User: The target is an archaeal Clan AA aspartic protease.

Target sequence: MNDMNYDYERIFDKFHPVIRGTLMGPIKYQELTMMVDTGFEGYVLIPSRLYEKLGFRKYEHSALEFPIIETVNGMIMKMRSAPAKLCIGKLHIDIDVWTMPECNEILLGLKVLDELKVKLNGPEKVLEILNSKTKR

Starting minibinder: MDDEVDDGGTRTRRYRFRVRWLTRDGERTYDGVMTVVDDRETGIATIYIDMVDEDGNRWVAQAAIPASQATMGQVFLVFLRFFMRVMRR

Computed backbone of the complex, before any changes:
């Protein structure tokens, strides 16, 4: 018995699997459609504008935990993260939400996927979550 | 972007960079070059990363994305995915 189904979304002329859930920020909760990205080894990555809107800035982890990347031409890429809660159906998990400059993507990474049984139905372009109450 | 070379069929852009990562055990520093090669005939941008840590260990990676999608944000996302493997060590 599955809990939820999500139609793929078109991204750059291709359909991509997504999961919808609620990101609970300190100021505001936000329902998100997140691109499933097995190449992202974290929890959730969001654009900086959304990160600020939801109030994460005041609660972000100290800079001692994050790399700072500087190019020769003076561009500074500072990755930031903060604790958050994510709800996908009945699943509630404590996560870190990440952001970086120039990000326009909303990604769901391996650390969330580790909590899920996920079926990709390519012919139907549907992602199905098959989770039970506990992962064994 | 440090320099750019265009030979008619490909366009190569190079970015020298430094990473400073403050950890509980102290600051880690990495120096490297990121090279983006746009192949006009295929429409593919290939991103090469070649980086050295303080101990002289070399870290390399490459990725390919459609050139139309090779915005700075997408290039940094490629770098993030790469660097998360470095952080795991």
């Amino acid at each position: 018995m599955n809990d939820m189904n999500y139609d793929y979304e078109r991204i750059f002329d291709k359909f991509h699997p997504v999961i919808r859930g609620t990101l609970m920020g300190p100021i505001k909760y936000q329902e998100l459609t997140m691109m499933v990205d097995t190449g992202f080894e974290g929890y959730v990555l969001i654009p900086s504008r959304l990160y600020e809107k939801l109030g994460f800035r005041k609660y972000e982890h100290s800079a001692l935990e994050f790399p700072i990347i500087e190019t020769v031409n003076g561009m500074i890429m500072k990755m930031r993260s903060a604790p958050a809660k994510l709800c996908i159906g009945k699943l509630h998990i404590d996560i870190d939400v990440w952001t970086m400059p120039e990000c326009n993507e909303i990604l769901l990474g391996l650390k969330v996927l580790d909590e899920l049984k996920v079926k990709l139905n390519g012919p139907e372009k549907v992602l199905e979550i098959l989770n039970s109450k506990t992962k064994r | 972007m440090d320099d750019e070379v265009d030979d008619g069929g490909t366009r190569t852009r190079r970015y020298r960079f430094r990473v400073r990562w403050l950890t509980r055990d102290g600051e880690r520093t990495y120096d490297g070059v990121m090279t983006v090669v746009d192949d006009r005939e295929t429409g593919i941008a290939t991103i090469y990363i070649d980086m050295v840590d303080e101990d002289g260990n070399r870290w390399v990676a490459q990725a390919a994305i459609p050139a139309s999608q090779a915005t700075m944000g997408q290039v940094f996302l490629v770098f993030l995915r790469f660097f998360m493997r470095v952080m795991r060590r």

All structures and changes in binding discussed here are a model's predictions, not measurements.

What does F76W do to the binder?

Model: Phe76, on the binder's helix, rests against target Met75, Met77 and Met100. The mutant ranks about the same, so the starting design remains the baseline. Tryptophan keeps Met77 and reaches target Ile69 and Thr71, apparently trading one set of contacts for a comparable one.

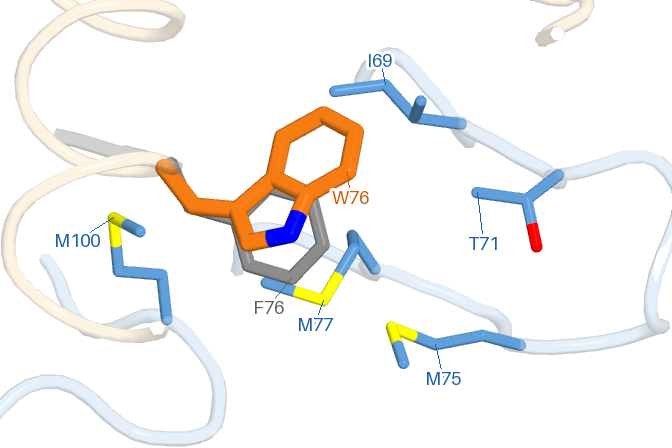
F76W beside target Ile69, Thr71, Met75, Met77 and Met100, with the old side chain gray, the new one orange and target residues blue. Here and below, any dashes link polar atoms that lie close in one sampled model; the text goes by what most predictions agree on, which may be fewer bonds.

User: What about R18L?

Model: Arg18, in the binder's second strand, forms a backbone hydrogen bond with target Glu70. The mutation is computed to be neutral and is not kept. Leucine makes the same bond, which needs no side-chain atoms.

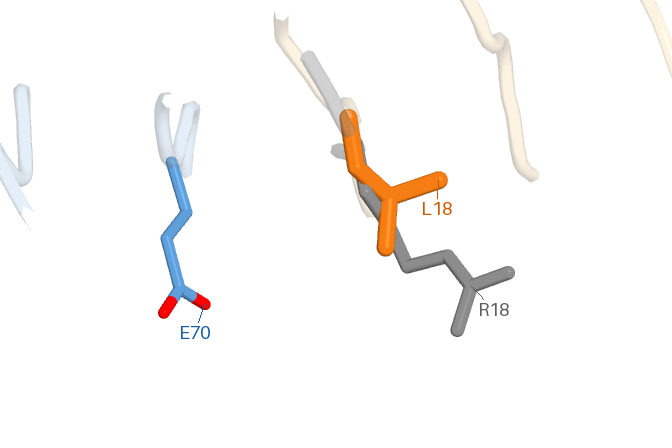
R18L next to target Glu70.

User: And D2F with R81Q?

Model: Binder loop residue Asp2 touches target Val72, while Arg81 on the helix forms a salt bridge with target Asp37 and touches Gly39. This mutant ranks better and becomes the baseline. Phe2 only grazes Val72, but Gln81 hydrogen-bonds to the backbone of target Gly39 and Glu41 and lies against Phe40 and Glu41. The binder shifts, bringing its Leu77 onto target Phe40 and Leu45. Glutamine's amide plausibly suits that loop backbone, though neither mutation is tested alone.

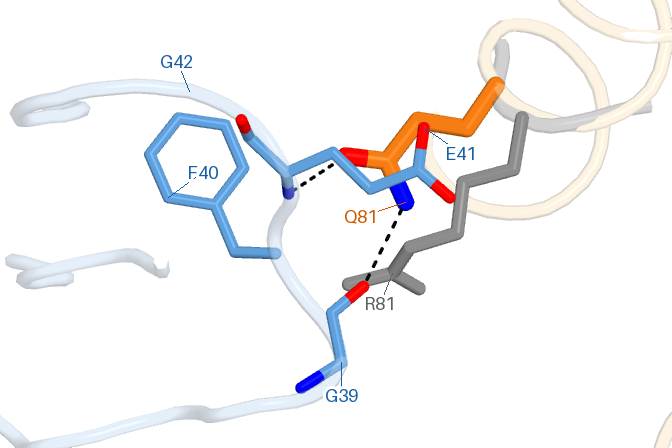
R81Q by target Gly39, Phe40 and Glu41, with the old binder laid onto the new pose.

User: How does F17N with M84I fare?

Model: In the baseline, the binder's strand residue Phe17 contacts target Ile69, and its helix residue Met84 contacts target Pro67. The pair ranks far worse and is dropped. Both contacts persist, and Ile84 adds target Phe66, so the contacts alone don't explain it. A polar asparagine may cover Ile69 poorly, or branched isoleucine may suit the helix less well.

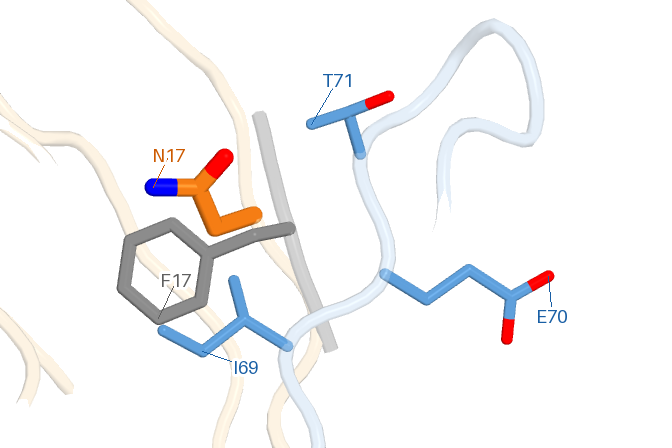
F17N near target Ile69, Glu70 and Thr71.

User: What happens with F76Q and F83R?

Model: On the binder's helix, Phe76 now sits against target Ile69, Thr71 and Met77, and Phe83 against target Pro67. The change is computed to be strongly unfavorable, so the baseline stands. The model cannot place this mutant reliably, probably because polar side chains replace two rings that cover a largely nonpolar surface.

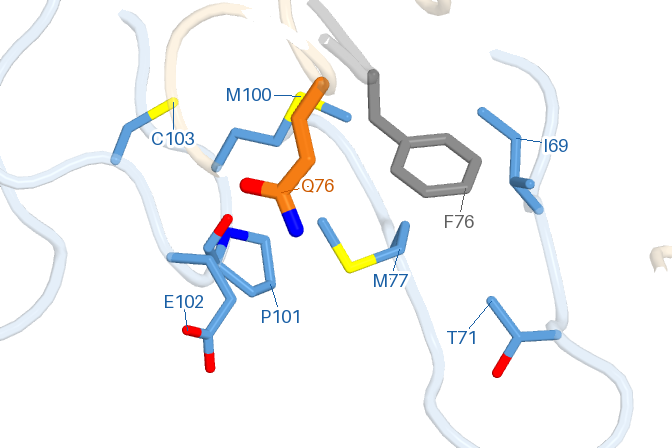
F76Q laid onto the baseline pose, near target Ile69, Thr71 and Met77.

User: And F76Y with F79M?

Model: Binder Phe76 shares target Ile69 with Phe79, one helical turn along. This mutant ranks much worse and is set aside. Both new residues retain their partners, but binder Phe17, Met72 and Leu77 lose contact with target Ile69, Met75 and Leu45, respectively. The added hydroxyl or the missing ring at 79 may unsettle the surrounding packing.

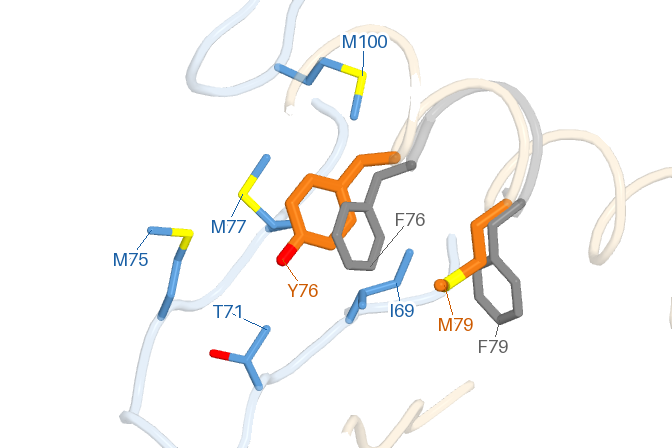
F76Y and F79M with target Ile69, Thr71 and Met77.

User: What about F76H alone?

Model: This replaces the same binder ring over target Ile69, Thr71 and Met77. It is computed to be highly unfavorable, and Phe76 stays. No dependable bound arrangement emerges. Since tryptophan is tolerated, the site seems to need a large, mostly nonpolar ring, and histidine is likely too small and polar.

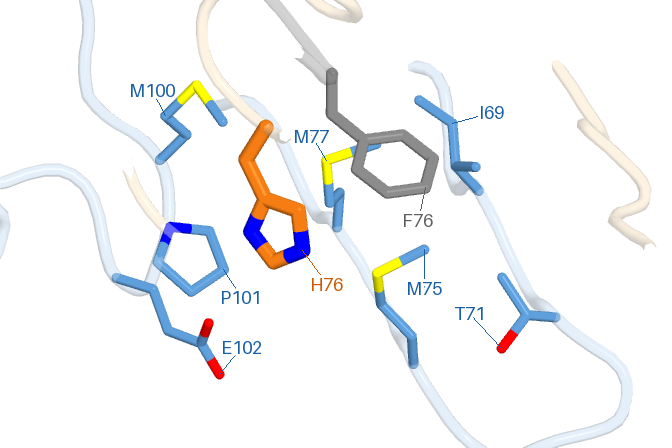
F76H among target Ile69, Thr71, Met77 and Met100.

User: What do F79I and M84L do together?

Model: Binder Phe79 touches target Ile69, and binder Met84 touches target Pro67. The mutant ranks far worse and is discarded. Ile79 still meets Ile69, while Leu84 contacts target Trp98 instead of Pro67. Both replacements are hydrophobic, which suggests that shape and reach matter too, at one position or both.

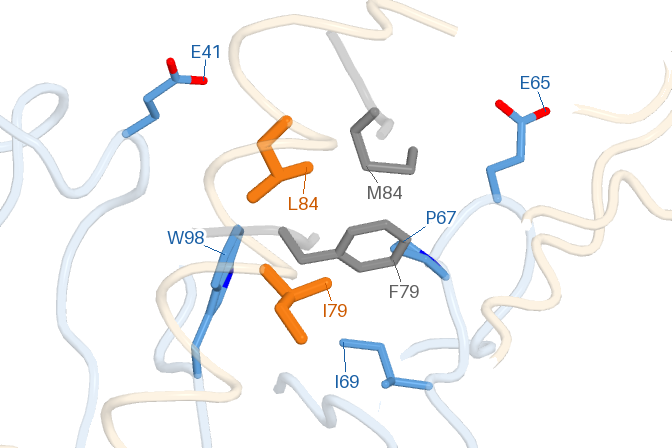
M84L and F79I with target Pro67, Ile69 and Trp98.

User: How about V19I with S68I?

Model: Val19 on the binder's strand lies against target Pro67, and Ser68 in a binder loop against target Phe12. The combination ranks worse, leaving the baseline unchanged. Ile68 keeps Phe12, but binder Ile19 only skims target Pro67, Ile68 and Ile69. Its extra carbon may fit poorly between the strands, although the loop mutation could also contribute.

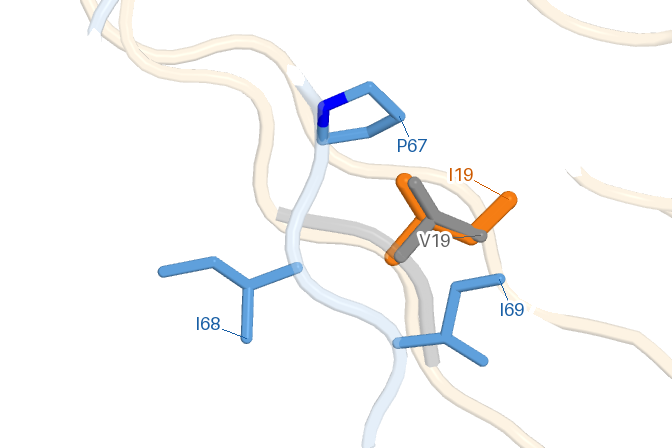
V19I alongside target Pro67, Ile68 and Ile69.

User: And L22Y with Q74M?

Model: Binder strand residue Leu22 contacts target Leu64, while Gln74 on the helix just brushes target Cys103, Glu105 and Leu107. The pair is computed to be favorable, and both mutations enter the baseline. Tyr22 stays on Leu64, and Met74 settles against the residues that glutamine hardly reaches. A flexible nonpolar chain may fill that space better, but tyrosine could share the credit.

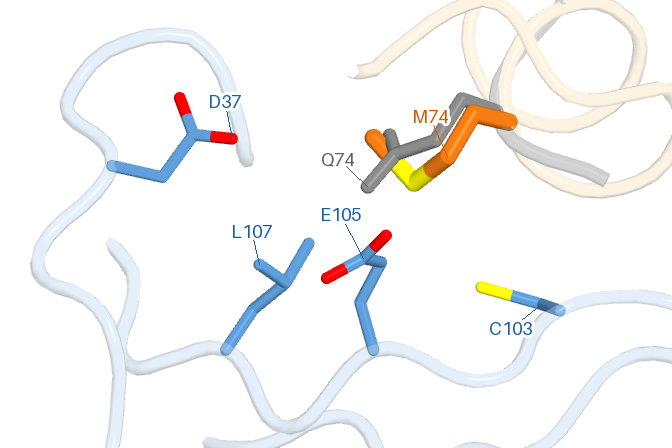
Q74M near target Cys103, Glu105 and Leu107.

User: What comes of F17Q with F83H?

Model: These binder phenylalanines cover target Ile69 and Pro67, respectively. Replacing them ranks far worse, so both remain. The predicted complex is too uncertain to read contacts from. As with the earlier polar replacements at these positions, lost hydrophobic cover is a likely cause.

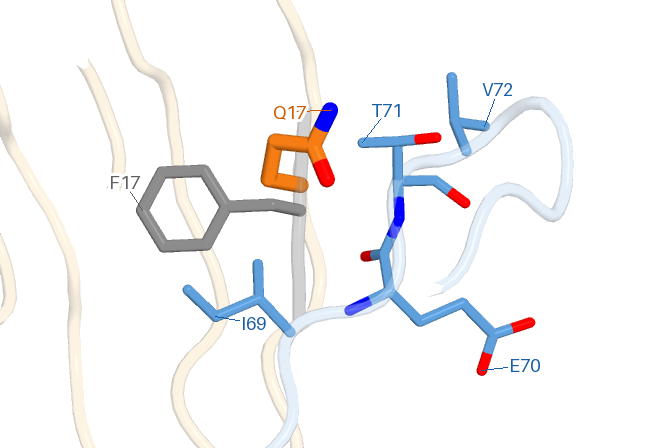
F17Q laid onto the baseline pose, beside target Ile69 through Val72.

User: What about M1N and L77S?

Model: Met1, at the binder's tip, has a backbone hydrogen bond with target Asn73, and helix residue Leu77 leans on target Phe40. The mutations are computed to be very unfavorable and are not adopted. The model finds no trustworthy placement. Serine is probably too small and polar to cover Phe40, though its effect is not isolated.

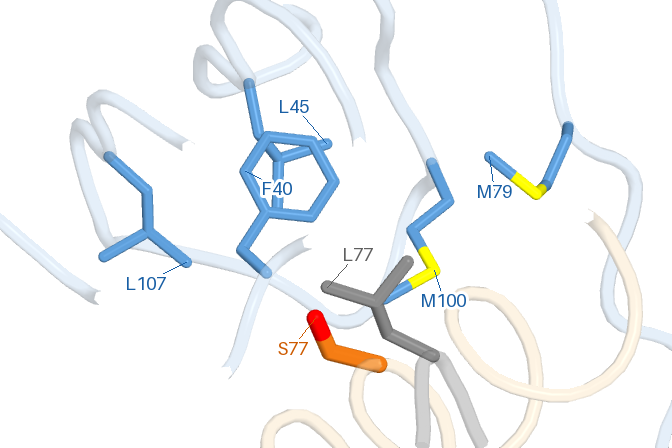
L77S facing target Phe40, Leu45 and Met79.

User: And F83Y with R85E?

Model: On the binder's helix, Phe83 contacts target Pro67 and Arg85 forms a salt bridge with target Glu41. This mutant ranks much worse, and the baseline holds. Tyr83 still touches Pro67, but Glu85 puts a negative charge near Glu41. Repulsion is a plausible cause, with a possible further cost from tyrosine's hydroxyl.

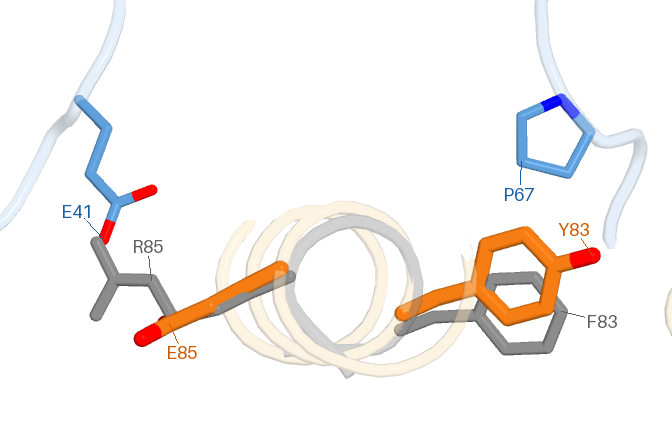
F83Y and R85E with target Pro67 and Glu41.

User: What does R85L do by itself?

Model: It replaces the binder arginine paired with target Glu41. The result ranks worse, so Arg85 is retained. Leucine touches Glu41 but cannot complement its charge, and contacts with target Phe12, Thr71 and Cys103 are lost elsewhere. Both replacements at 85 are consistent with a useful salt bridge.

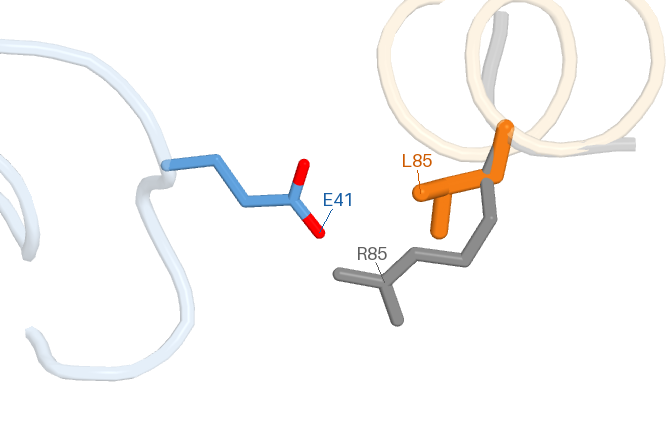
R85L beside target Glu41.

User: How does R20H fare?

Model: Binder Arg20 pairs with target Ile68 through a backbone hydrogen bond between strands. The mutant ranks better and becomes the baseline. His20 preserves that bond and adds one to target Glu70. This added link across the strands may explain the gain, although contacts also change elsewhere.

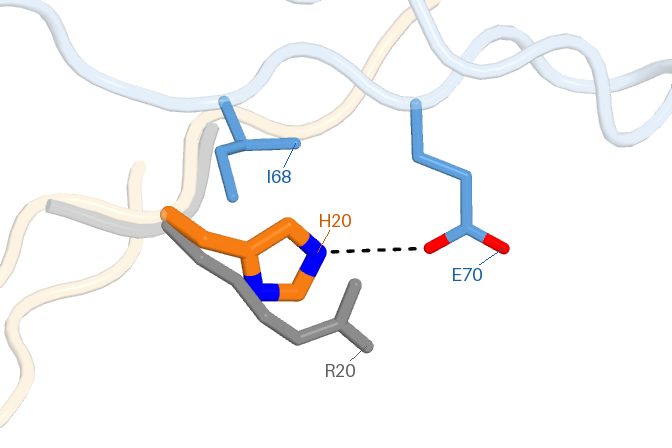
R20H with target Ile68 and Glu70.

User: What about R18K with G73D?

Model: Both binder residues make backbone hydrogen bonds, Arg18 with target Glu70 and Gly73, early in the helix, with target Glu102. The pair is computed to be strongly unfavorable and is left out. Its bound position is uncertain. Because position 18 tolerates leucine in the starting design, suspicion falls on Asp73, which could crowd the target loop and repel Glu102.

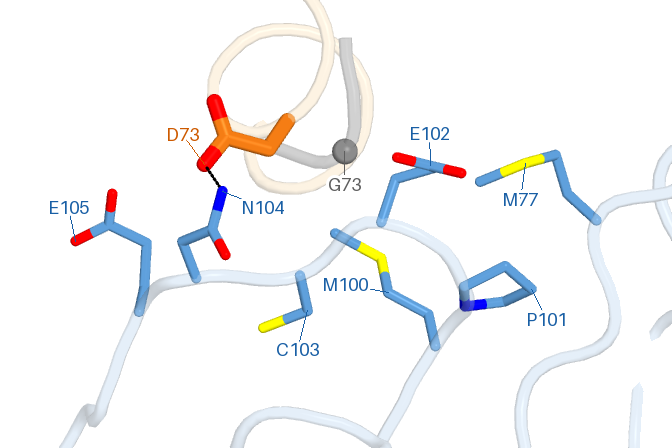
G73D near target Met77 and Met100 through Glu105.

User: And L77M?

Model: Binder Leu77 now contacts target Phe40 and Leu45. The ranking is essentially unchanged, so leucine stays. Methionine keeps Phe40 and exchanges Leu45 for target Met79, suggesting that either hydrophobic chain can fill this spot.

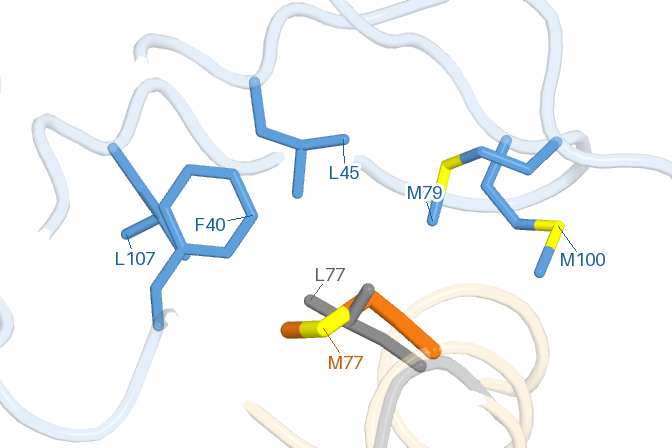
L77M among target Phe40, Leu45 and Met79.

User: Which design is best overall, and what does this target want?

Model: The best carries D2F, R20H, L22Y, Q74M and R81Q. It ranks far better than the start, and its interface is predicted with confidence.

Final sequence: MFDEVDDGGTRTRRYRFRVHWYTRDGERTYDGVMTVVDDRETGIATIYIDMVDEDGNRWVAQAAIPASQATMGMVFLVFLQFFMRVMRR

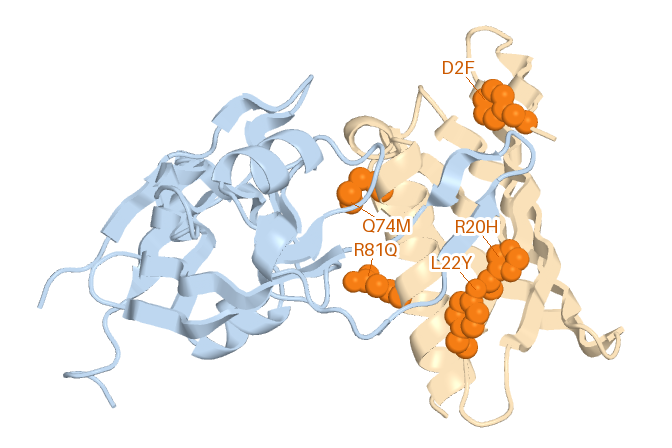
The whole final complex, with the target pale blue, the binder pale orange and side chains that differ from the start as orange spheres.

The predictions favor a binder strand whose backbone at 16, 18 and 20 pairs with target Val72, Glu70 and Ile68. Position 18 accepts arginine or leucine, while histidine at 20 adds a hydrogen bond. They also favor hydrophobic cover from target Pro67 to Met77, supplied by binder Phe17, Phe76, Phe79 and Phe83. The evidence is clearest at 76, where phenylalanine or tryptophan serves; the others change only in pairs. Binder position 77 takes leucine or methionine against target Phe40.

Around that core, the favored binder has Gln81 bonding to the backbone of target Gly39 and Glu41, Arg85 pairing with Glu41, Met74 on target Leu107, Met84 on target Phe66 and Tyr22 on target Leu64. The predictions argue against small or polar residues in the hydrophobic patch, against losing the positive charge at binder position 85 and, less certainly, against putting an acidic side chain in place of binder Gly73.